# Side-chain changes in a nanobody against a Steinernema glutaredoxin domain

The target was a glutaredoxin domain-containing protein from the nematode Steinernema. The modelled site spanned helices, strands and loops, mostly in the C-terminal half of the sequence shown. All structures and binding effects described here were computed rather than observed.

Target sequence: MENRAKNFVEESIHGSKVCVFSKSYDPNCQQTRAALNSFRLGPDVLSWIEIENRGDCEEIQEYLKQLTGEQRLPRVFVNGAFAGGAETMLRAKEDGTLERNLEEIGAIDHFTTWS

Starting nanobody: QVQLQESGGGLVQPGGSLRLSCAASGDVSSIISIGWYRQSPGKQRELVATILSNGRTKHVYSVKGRFTISRENAKNAWYLQMNSLKPEDTGVYYCHALLPLFETSWGQGTQVTVSS

Predicted starting complex, target first:
């Protein structure tokens, strides 16, 4: 059980450019989704994972606490590294750094190929 | 914290080449990606090329085939090889590091001038 949640989280955060763990009813998660929706990220770039109805939900949150220091959602990962929660994402959107960083990692337009 | 230092800028004629270098110090293992940006006079800073920690690279359309970003693992250094330079490539070129928690580090910039 614990290993399954750990493996799921690790596979998820390394499986896409942006990975978010969320509960759909949480206002902070809703705000974070709205911030990312403006960039129209595709499913091969953004992995948005709602965990509230999973049988291992508590185990996932516990592992996220180990990785990030908090159980609070959302937990946003970029290229396998913890990028922040709702407050960080909203601040980054407001000051323009979210768009810059998404462009740099190749999550949004301006690039022709990855090699 | 990560500190970045660019070098290699200068004056070059159209069609010429330059190689920019970005040396990193500090917590280099935490770097998620390195990007080269340029700022032309009167314009905002724009991304030119990026290299991820796993080695994958990408270039913006306007420089594809002319510029190449690369990394030298042994030296904690990244490069932008710029070939077939055009006057519109003129600007200040910045090295940028993306770090965890959406923290970033910028170099000081190096001037590239393409003029006959």
């Amino acid at each position: 059980m614990e290993n399954r949640a750990k493996n799921f989280v690790e596979e998820s955060i390394h499986g896409s450019k942006v990975c978010v763990f969320s509960k759909s009813y949480d206002p902070n998660c809703q705000q974070t989704r709205a911030a990312l929706n403006s960039f129209r990220l595709g499913p091969d770039v953004l992995s948005w994972i709602e965990i509230e109805n999973r049988g291992d939900c508590e185990e996932i949150q516990e592992y996220l606490k180990q990785l990030t220091g908090e159980q609070r959602l959302p937990r946003v990962f970029v290229n396998g590294a913890f990028a922040g929660g709702a407050e960080t994402m909203l601040r980054a959107k407001e000051d323009g750094t979210l768009e810059r960083n998404l462009e740099e990692i190749g999550a949004i337009d301006h690039f022709t190929t990855w090699s | 914290q990560v500190q970045l230092q660019e070098s290699g800028g200068g004056l070059v004629q159209p069609g010429g080449s330059l190689r920019l270098s970005c040396a990193a110090s500090g917590d280099v293992s935490s770097i998620i990606s390195i990007g080269w940006y340029r700022q032309s006079p009167g314009k905002q800073r724009e991304l030119v090329a990026t290299i991820l920690s796993n080695g994958r690279t990408k270039h913006v359309y306007s420089v594809k085939g002319r510029f190449t970003i690369s990394r030298e693992n042994a030296k904690n250094a990244w490069y932008l090889q710029m070939n077939s330079l055009k006057p519109e490539d003129t600007g200040v070129y910045y090295c940028h590091a993306l770090l965890p928690l959406f923290e970033t580090s910028w170099g000081q910039g190096t001037q590239v001038t393409v003029s006959s």

Numbering is sequential along each chain, not by an antibody scheme. Each mutant was compared with its parent, the best design up to that point. The starting binder could not be placed reliably on the target.

## 1. Arginine in place of Thr50

Predicted binding worsened with this CDR2 change. Neither parent nor mutant had a dependable pose, so no contacts explained the result.

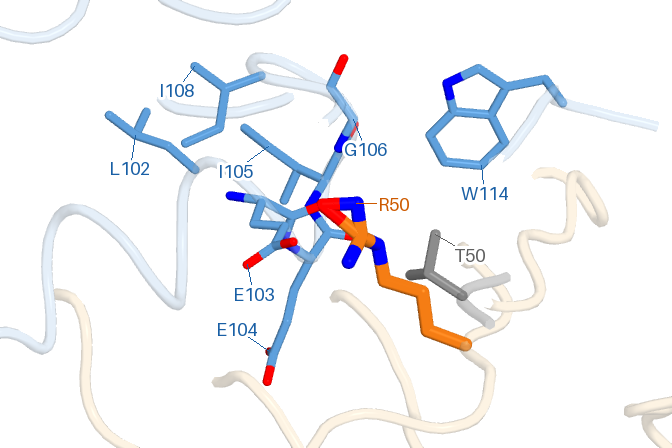
Arginine (orange) in place of Thr50 (gray), with target Glu104, Ile105 and Trp114 (blue). Dashes in these pictures mark polar contacts in a single prediction; only those that persist from model to model count as bonds in the text.

## 2. Histidine in place of Phe102

The binder was modified in CDR3, and its computed affinity fell. Its placement remained uncertain, leaving the cause unresolved.

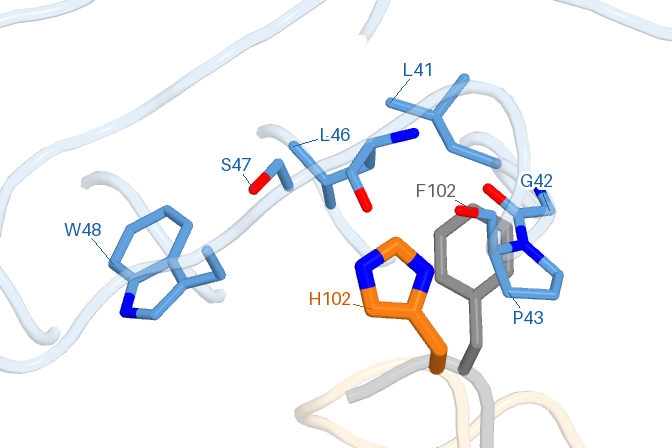
Histidine in place of Phe102, with the parent overlaid, near target Leu41, Leu46 and Trp48.

## 3. Phenylalanine in place of Leu101

Carrying this CDR3 change, the binder improved in modelled binding and became the parent. A credible pose emerged, with the ring grazing target Ala81, Phe82 and Ala83. An aromatic side chain may have suited this strand, although such light contact hardly explained the gain.

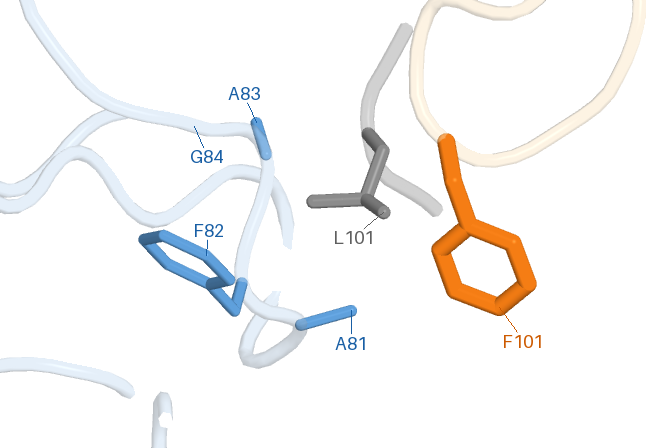
Phenylalanine in place of Leu101, with target Ala81, Phe82 and Ala83.

## 4. Tryptophan in place of Gly35

Set against the parent, this CDR1 mutant was superior in predicted binding and was kept. Glycine had only brushed target Arg100, whereas the indole lay against Arg100 and Trp114, plausibly burying more surface. Binder Ser33 switched its hydrogen bond from target Arg100 to Glu104, and binder Tyr37 lost its bonds to target Asp95 and Arg100.

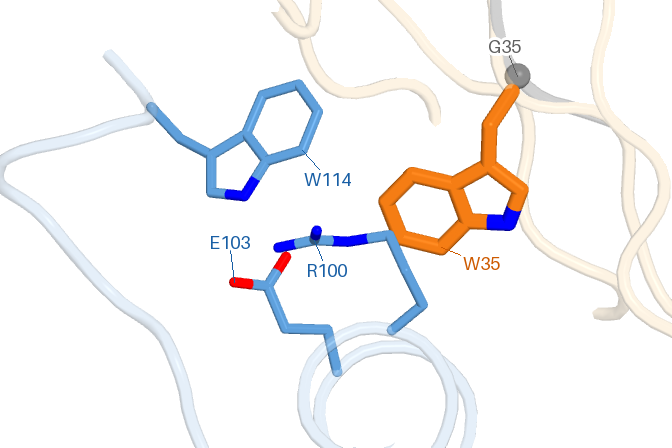
Tryptophan in place of Gly35, with the parent overlaid, near target Arg100, Glu103 and Trp114.

## 5. Serine in place of Thr104

On its own, this CDR3 change appeared to favor computed binding, and it was carried forward. Losing the methyl group loosened contact with target Thr97, but the backbones of binder Phe101 and Phe102 gained hydrogen bonds to target Arg91 and Thr97, respectively. The smaller residue perhaps let the loop settle closer.

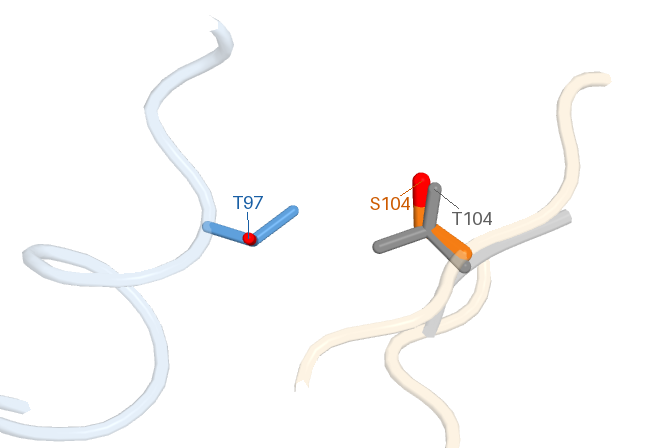
Serine in place of Thr104, with target Thr97.

## 6. Glutamate in place of Leu52, tyrosine in place of Phe101 and Phe102

Predicted binding worsened sharply with these changes, and no reliable pose remained. In the parent, Leu52 of CDR2 had rested against target Glu104, and binder Phe102 among target Val78, Met89 and Leu98. Charge repulsion or a buried hydroxyl could have been responsible, but the effects were not separated.

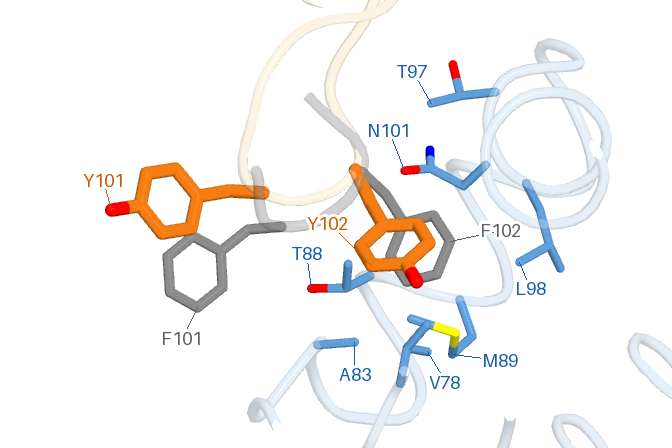
Tyrosine in place of Phe101 and Phe102, with target Val78, Ala83, Met89 and Leu98.

## 7. Glycine in place of Trp35, methionine in place of Arg56, tryptophan in place of Phe101

All three CDRs were modified, and expected affinity rose, giving a new parent with a shifted pose. Binder Trp101 kept contact with target Phe82, reached Gly84 and formed a backbone hydrogen bond with Ala83, while binder Ile32 gained packing against target Val78 and Ala81. These gains may have outweighed the loss of binder Trp35's contacts with target Arg100, Glu103 and Phe111. Binder position 56 made no lasting contact before or after, and no single change could be credited.

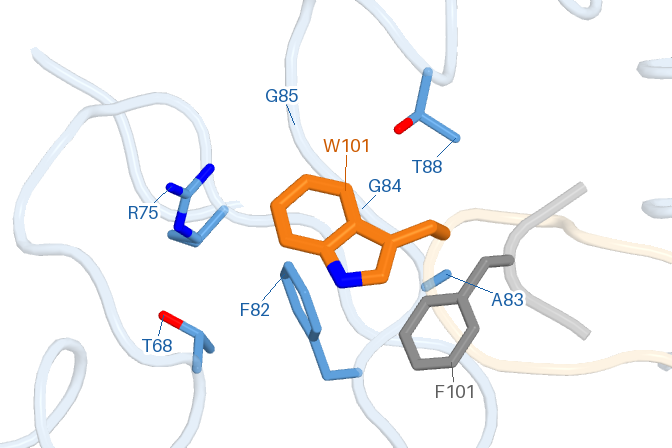
Tryptophan in place of Phe101, with target Thr68, Phe82, Ala83 and Gly84.

## 8. Arginine in place of Pro100

Carrying this CDR3 change, the binder was severely impaired in modelled binding. Proline had skimmed target Phe82 and Ala83, whereas arginine found no stable partner and the pose moved. Proline's rigidity may have mattered more than its contacts.

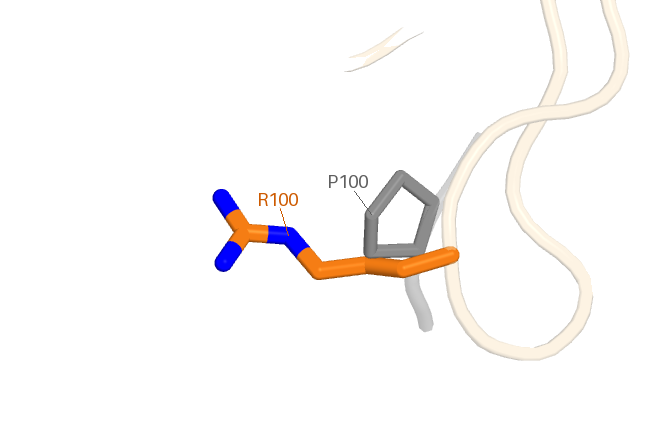
Arginine in place of Pro100, with the parent overlaid and no target residue close enough to draw.

## 9. Methionine in place of Ile34, leucine in place of Trp101, aspartate in place of Ser104

Against the parent, this mutant was far inferior in predicted binding. Leucine kept the backbone hydrogen bonds but lost contact with target Gly84. Aspartate turned a hydrogen bond with target Arg100 into a salt bridge, and methionine, like isoleucine, scarcely reached target Glu104. These modest differences did not explain so large a decline.

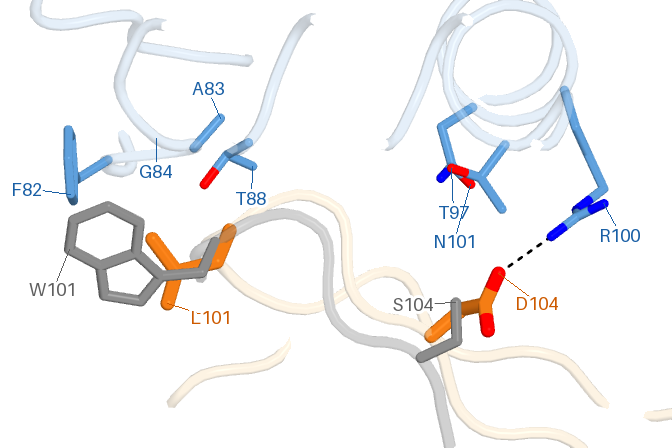
Leucine in place of Trp101 and aspartate in place of Ser104, with target Phe82, Gly84 and Arg100.

## 10. Asparagine in place of Leu52, phenylalanine in place of His96

Together, these changes appeared to disfavor computed binding strongly, and the pose became uncertain. Binder Leu52 had lain against target Ile105, and His96 of CDR3 had made a hydrogen bond to target Glu104 that a phenyl ring could not supply. Either loss may have contributed.

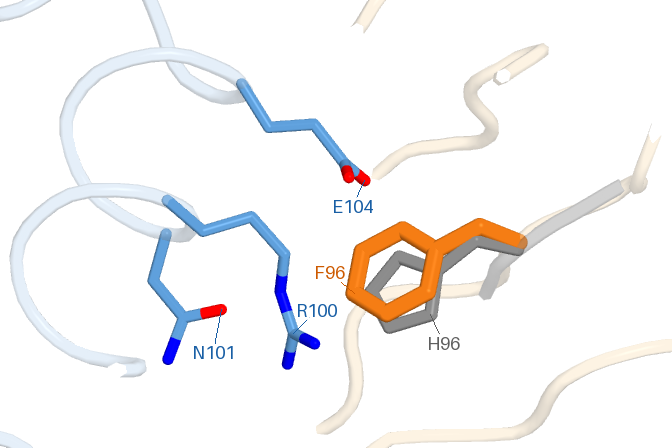
Phenylalanine in place of His96, overlaid on the parent's pose, with target Arg100, Asn101 and Glu104.

## 11. Leucine in place of Met56, proline in place of Phe102

Predicted binding worsened greatly with this pair, leaving no trustworthy pose. Binder Met56 had lacked a steady partner, so proline was the likelier cause. It offered neither a ring for the target's hydrophobic pocket nor a backbone NH for pairing with target Ala83.

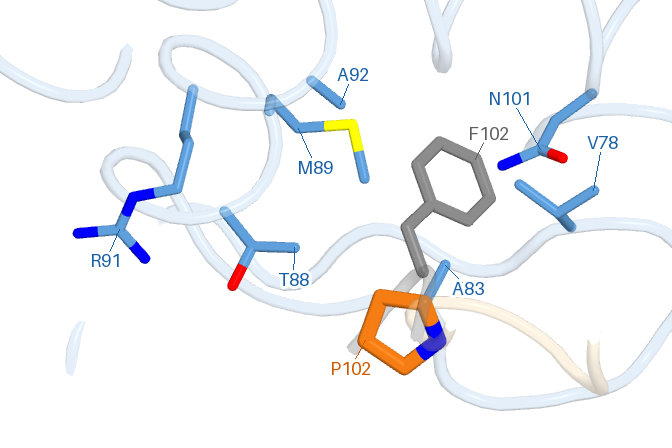
Proline in place of Phe102, with target Val78, Ala83 and Met89.

## 12. Alanine in place of Leu52

This CDR2 side chain was shortened, and modelled affinity fell. Packing against target Ile105 gave way to a glancing contact with Asn79. A new backbone hydrogen bond from binder Gly35 to target Glu104 apparently did not make up for the lost hydrophobic contact.

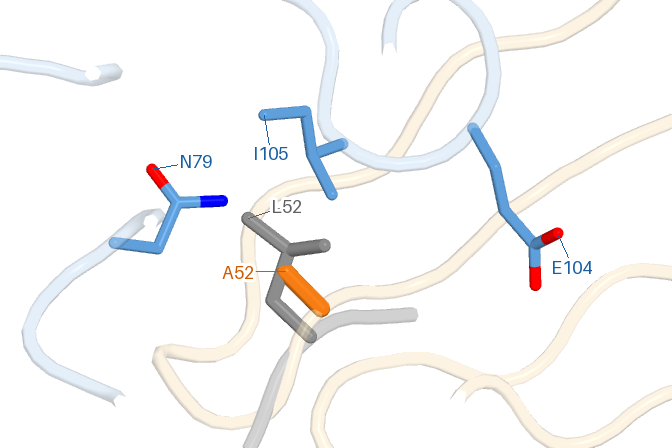
Alanine in place of Leu52, with target Asn79, Glu104 and Ile105.

## 13. Leucine in place of Ile32

Carrying this CDR1 change, the binder was impaired in predicted binding. Leucine still met target Val78 but exchanged Ala81 for Ala83. Since size was conserved, the position may have preferred a β-branched shape.

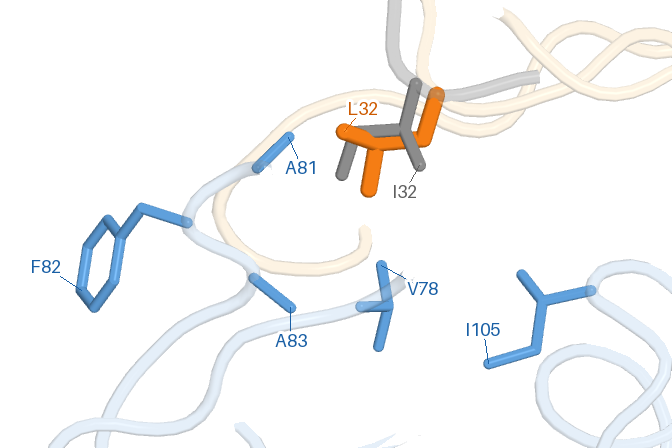
Leucine in place of Ile32, with target Val78, Ala81 and Ala83.

## 14. Valine in place of Ile32, tryptophan in place of Phe102

Compared with the parent, this mutant was superior in computed binding, and both changes were kept. Tryptophan retained phenylalanine's contacts, added target Ala92 and Thr97, and hydrogen-bonded to Thr97, suggesting a better-filled pocket. Valine left target Val78 and Ala81 for Asn79, bonding to it through the binder backbone. Binder Trp101 moved its backbone pairing from target Ala83 to Phe82.

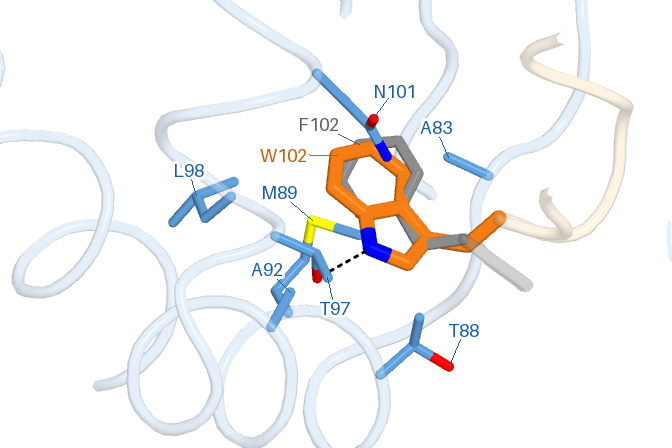
Tryptophan in place of Phe102, with target Met89, Ala92, Thr97 and Leu98.

## 15. Leucine in place of Val32, asparagine in place of Lys58 and Ser104

Taken together, these changes appeared to disfavor predicted binding heavily, and the binder could no longer be placed with confidence. Lys58 of CDR2 had formed a salt bridge with target Asp109 and lain against Phe111 and Trp114, a role for which short, neutral asparagine seemed ill suited. Disturbed hydrogen bonds to target Asn79 and Arg100 may also have contributed.

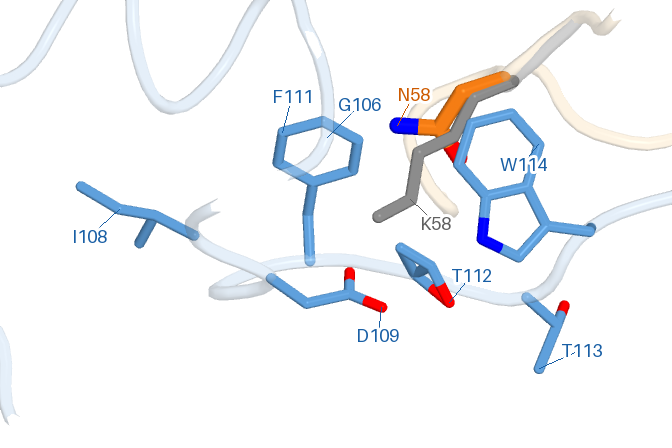
Asparagine in place of Lys58, overlaid on the parent's pose, with target Asp109, Phe111 and Trp114.

## 16. Phenylalanine in place of Trp102

Modelled binding worsened markedly with this reversal. The smaller ring stayed in the pocket, but contact with target Ala92 and Thr97 disappeared, as did the hydrogen bonds to Thr97 and Ala83. Because binder Val32 remained, this mutant isolated the value of tryptophan.

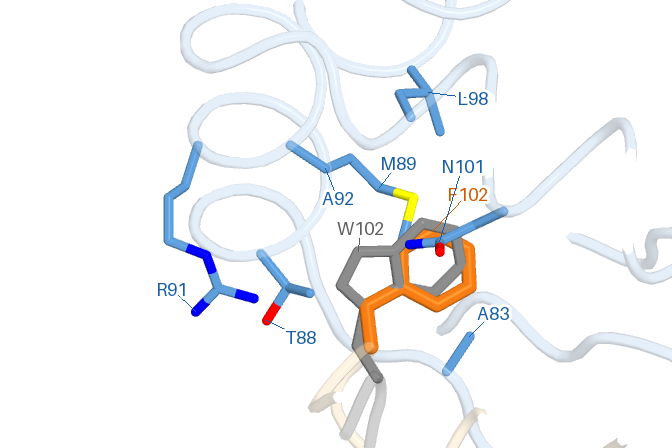
Phenylalanine in place of Trp102, with target Ala83, Met89 and Ala92.

## 17. Histidine in place of Thr50, serine in place of Lys58, lysine in place of Trp102

CDR2 and CDR3 were modified together, and expected affinity fell steeply, with no dependable pose. Burying a charge in the pocket lined by target Val78, Met89 and Leu98 would probably have been costly. The side chains that bonded to target Glu104 and Asp109 were also replaced, so the cause could not be assigned.

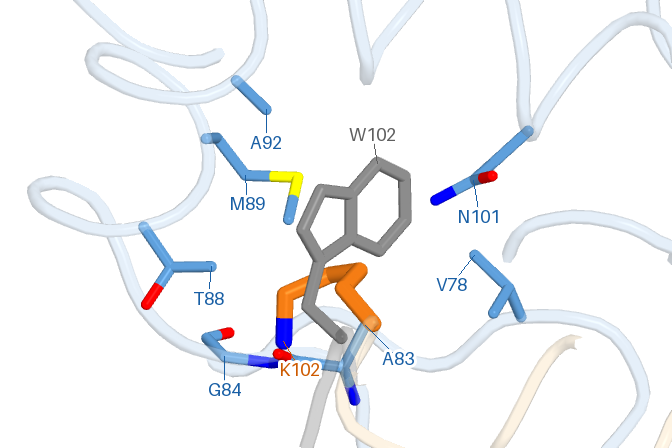
Lysine in place of Trp102, overlaid on the parent's pose, with target Val78, Met89 and Ala92.

## 18. Isoleucine in place of Thr50

Carrying this change, the binder was greatly impaired in predicted binding. Threonine had hydrogen-bonded to the backbone of target Glu104 and touched Trp114. Isoleucine instead met target Arg100, Glu103 and Phe111 in a shifted pose, suggesting that the small hydroxyl-bearing residue had helped align the interface.

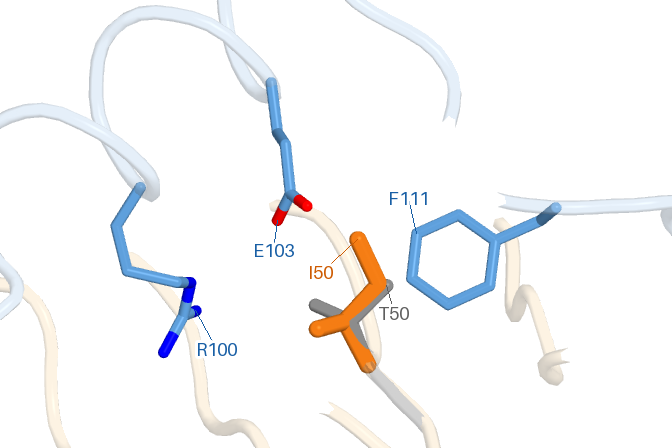
Isoleucine in place of Thr50, with the parent overlaid, near target Arg100, Glu103 and Phe111.

## The final design and the target's preferences

Mutant 14 was the best design, with a confidently modelled interface and far better predicted binding than the start. It carried valine in place of Ile32, methionine in place of Arg56, tryptophan in place of both Leu101 and Phe102, and serine in place of Thr104.

Final sequence: QVQLQESGGGLVQPGGSLRLSCAASGDVSSIVSIGWYRQSPGKQRELVATILSNGMTKHVYSVKGRFTISRENAKNAWYLQMNSLKPEDTGVYYCHALLPWWESSWGQGTQVTVSS

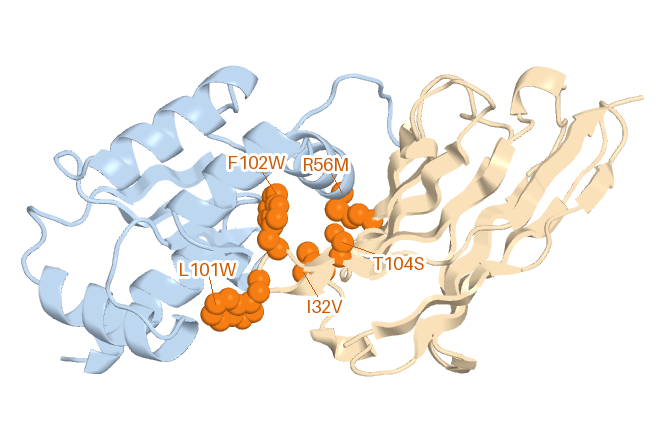
The final complex, with the target pale blue, the binder pale orange and side chains differing from the start as orange spheres.

The predictions favored an aromatic CDR3. Binder Trp102 filled the pocket around target Val78, Met89, Ala92 and Leu98 while bonding to Thr97. Beside it, they favored an aromatic residue at binder position 101 against target Phe82, with proline at binder position 100 and a small serine at 104.

Elsewhere, they favored hydrogen bonds from binder Thr50 to target Glu104, a leucine-sized hydrophobe at binder position 52 against target Ile105, and probably β-branching at binder position 32. Support for binder His96 and Lys58, paired with target Glu104 and Asp109 respectively, came only from combined changes, and Met56 had no demonstrated role in the binder.

The predictions argued against shrinking binder residues 52 or 102, placing bulky residues at 50, or introducing arginine at 100. Tyrosine, proline and lysine at 102 also fared poorly, though always alongside other changes.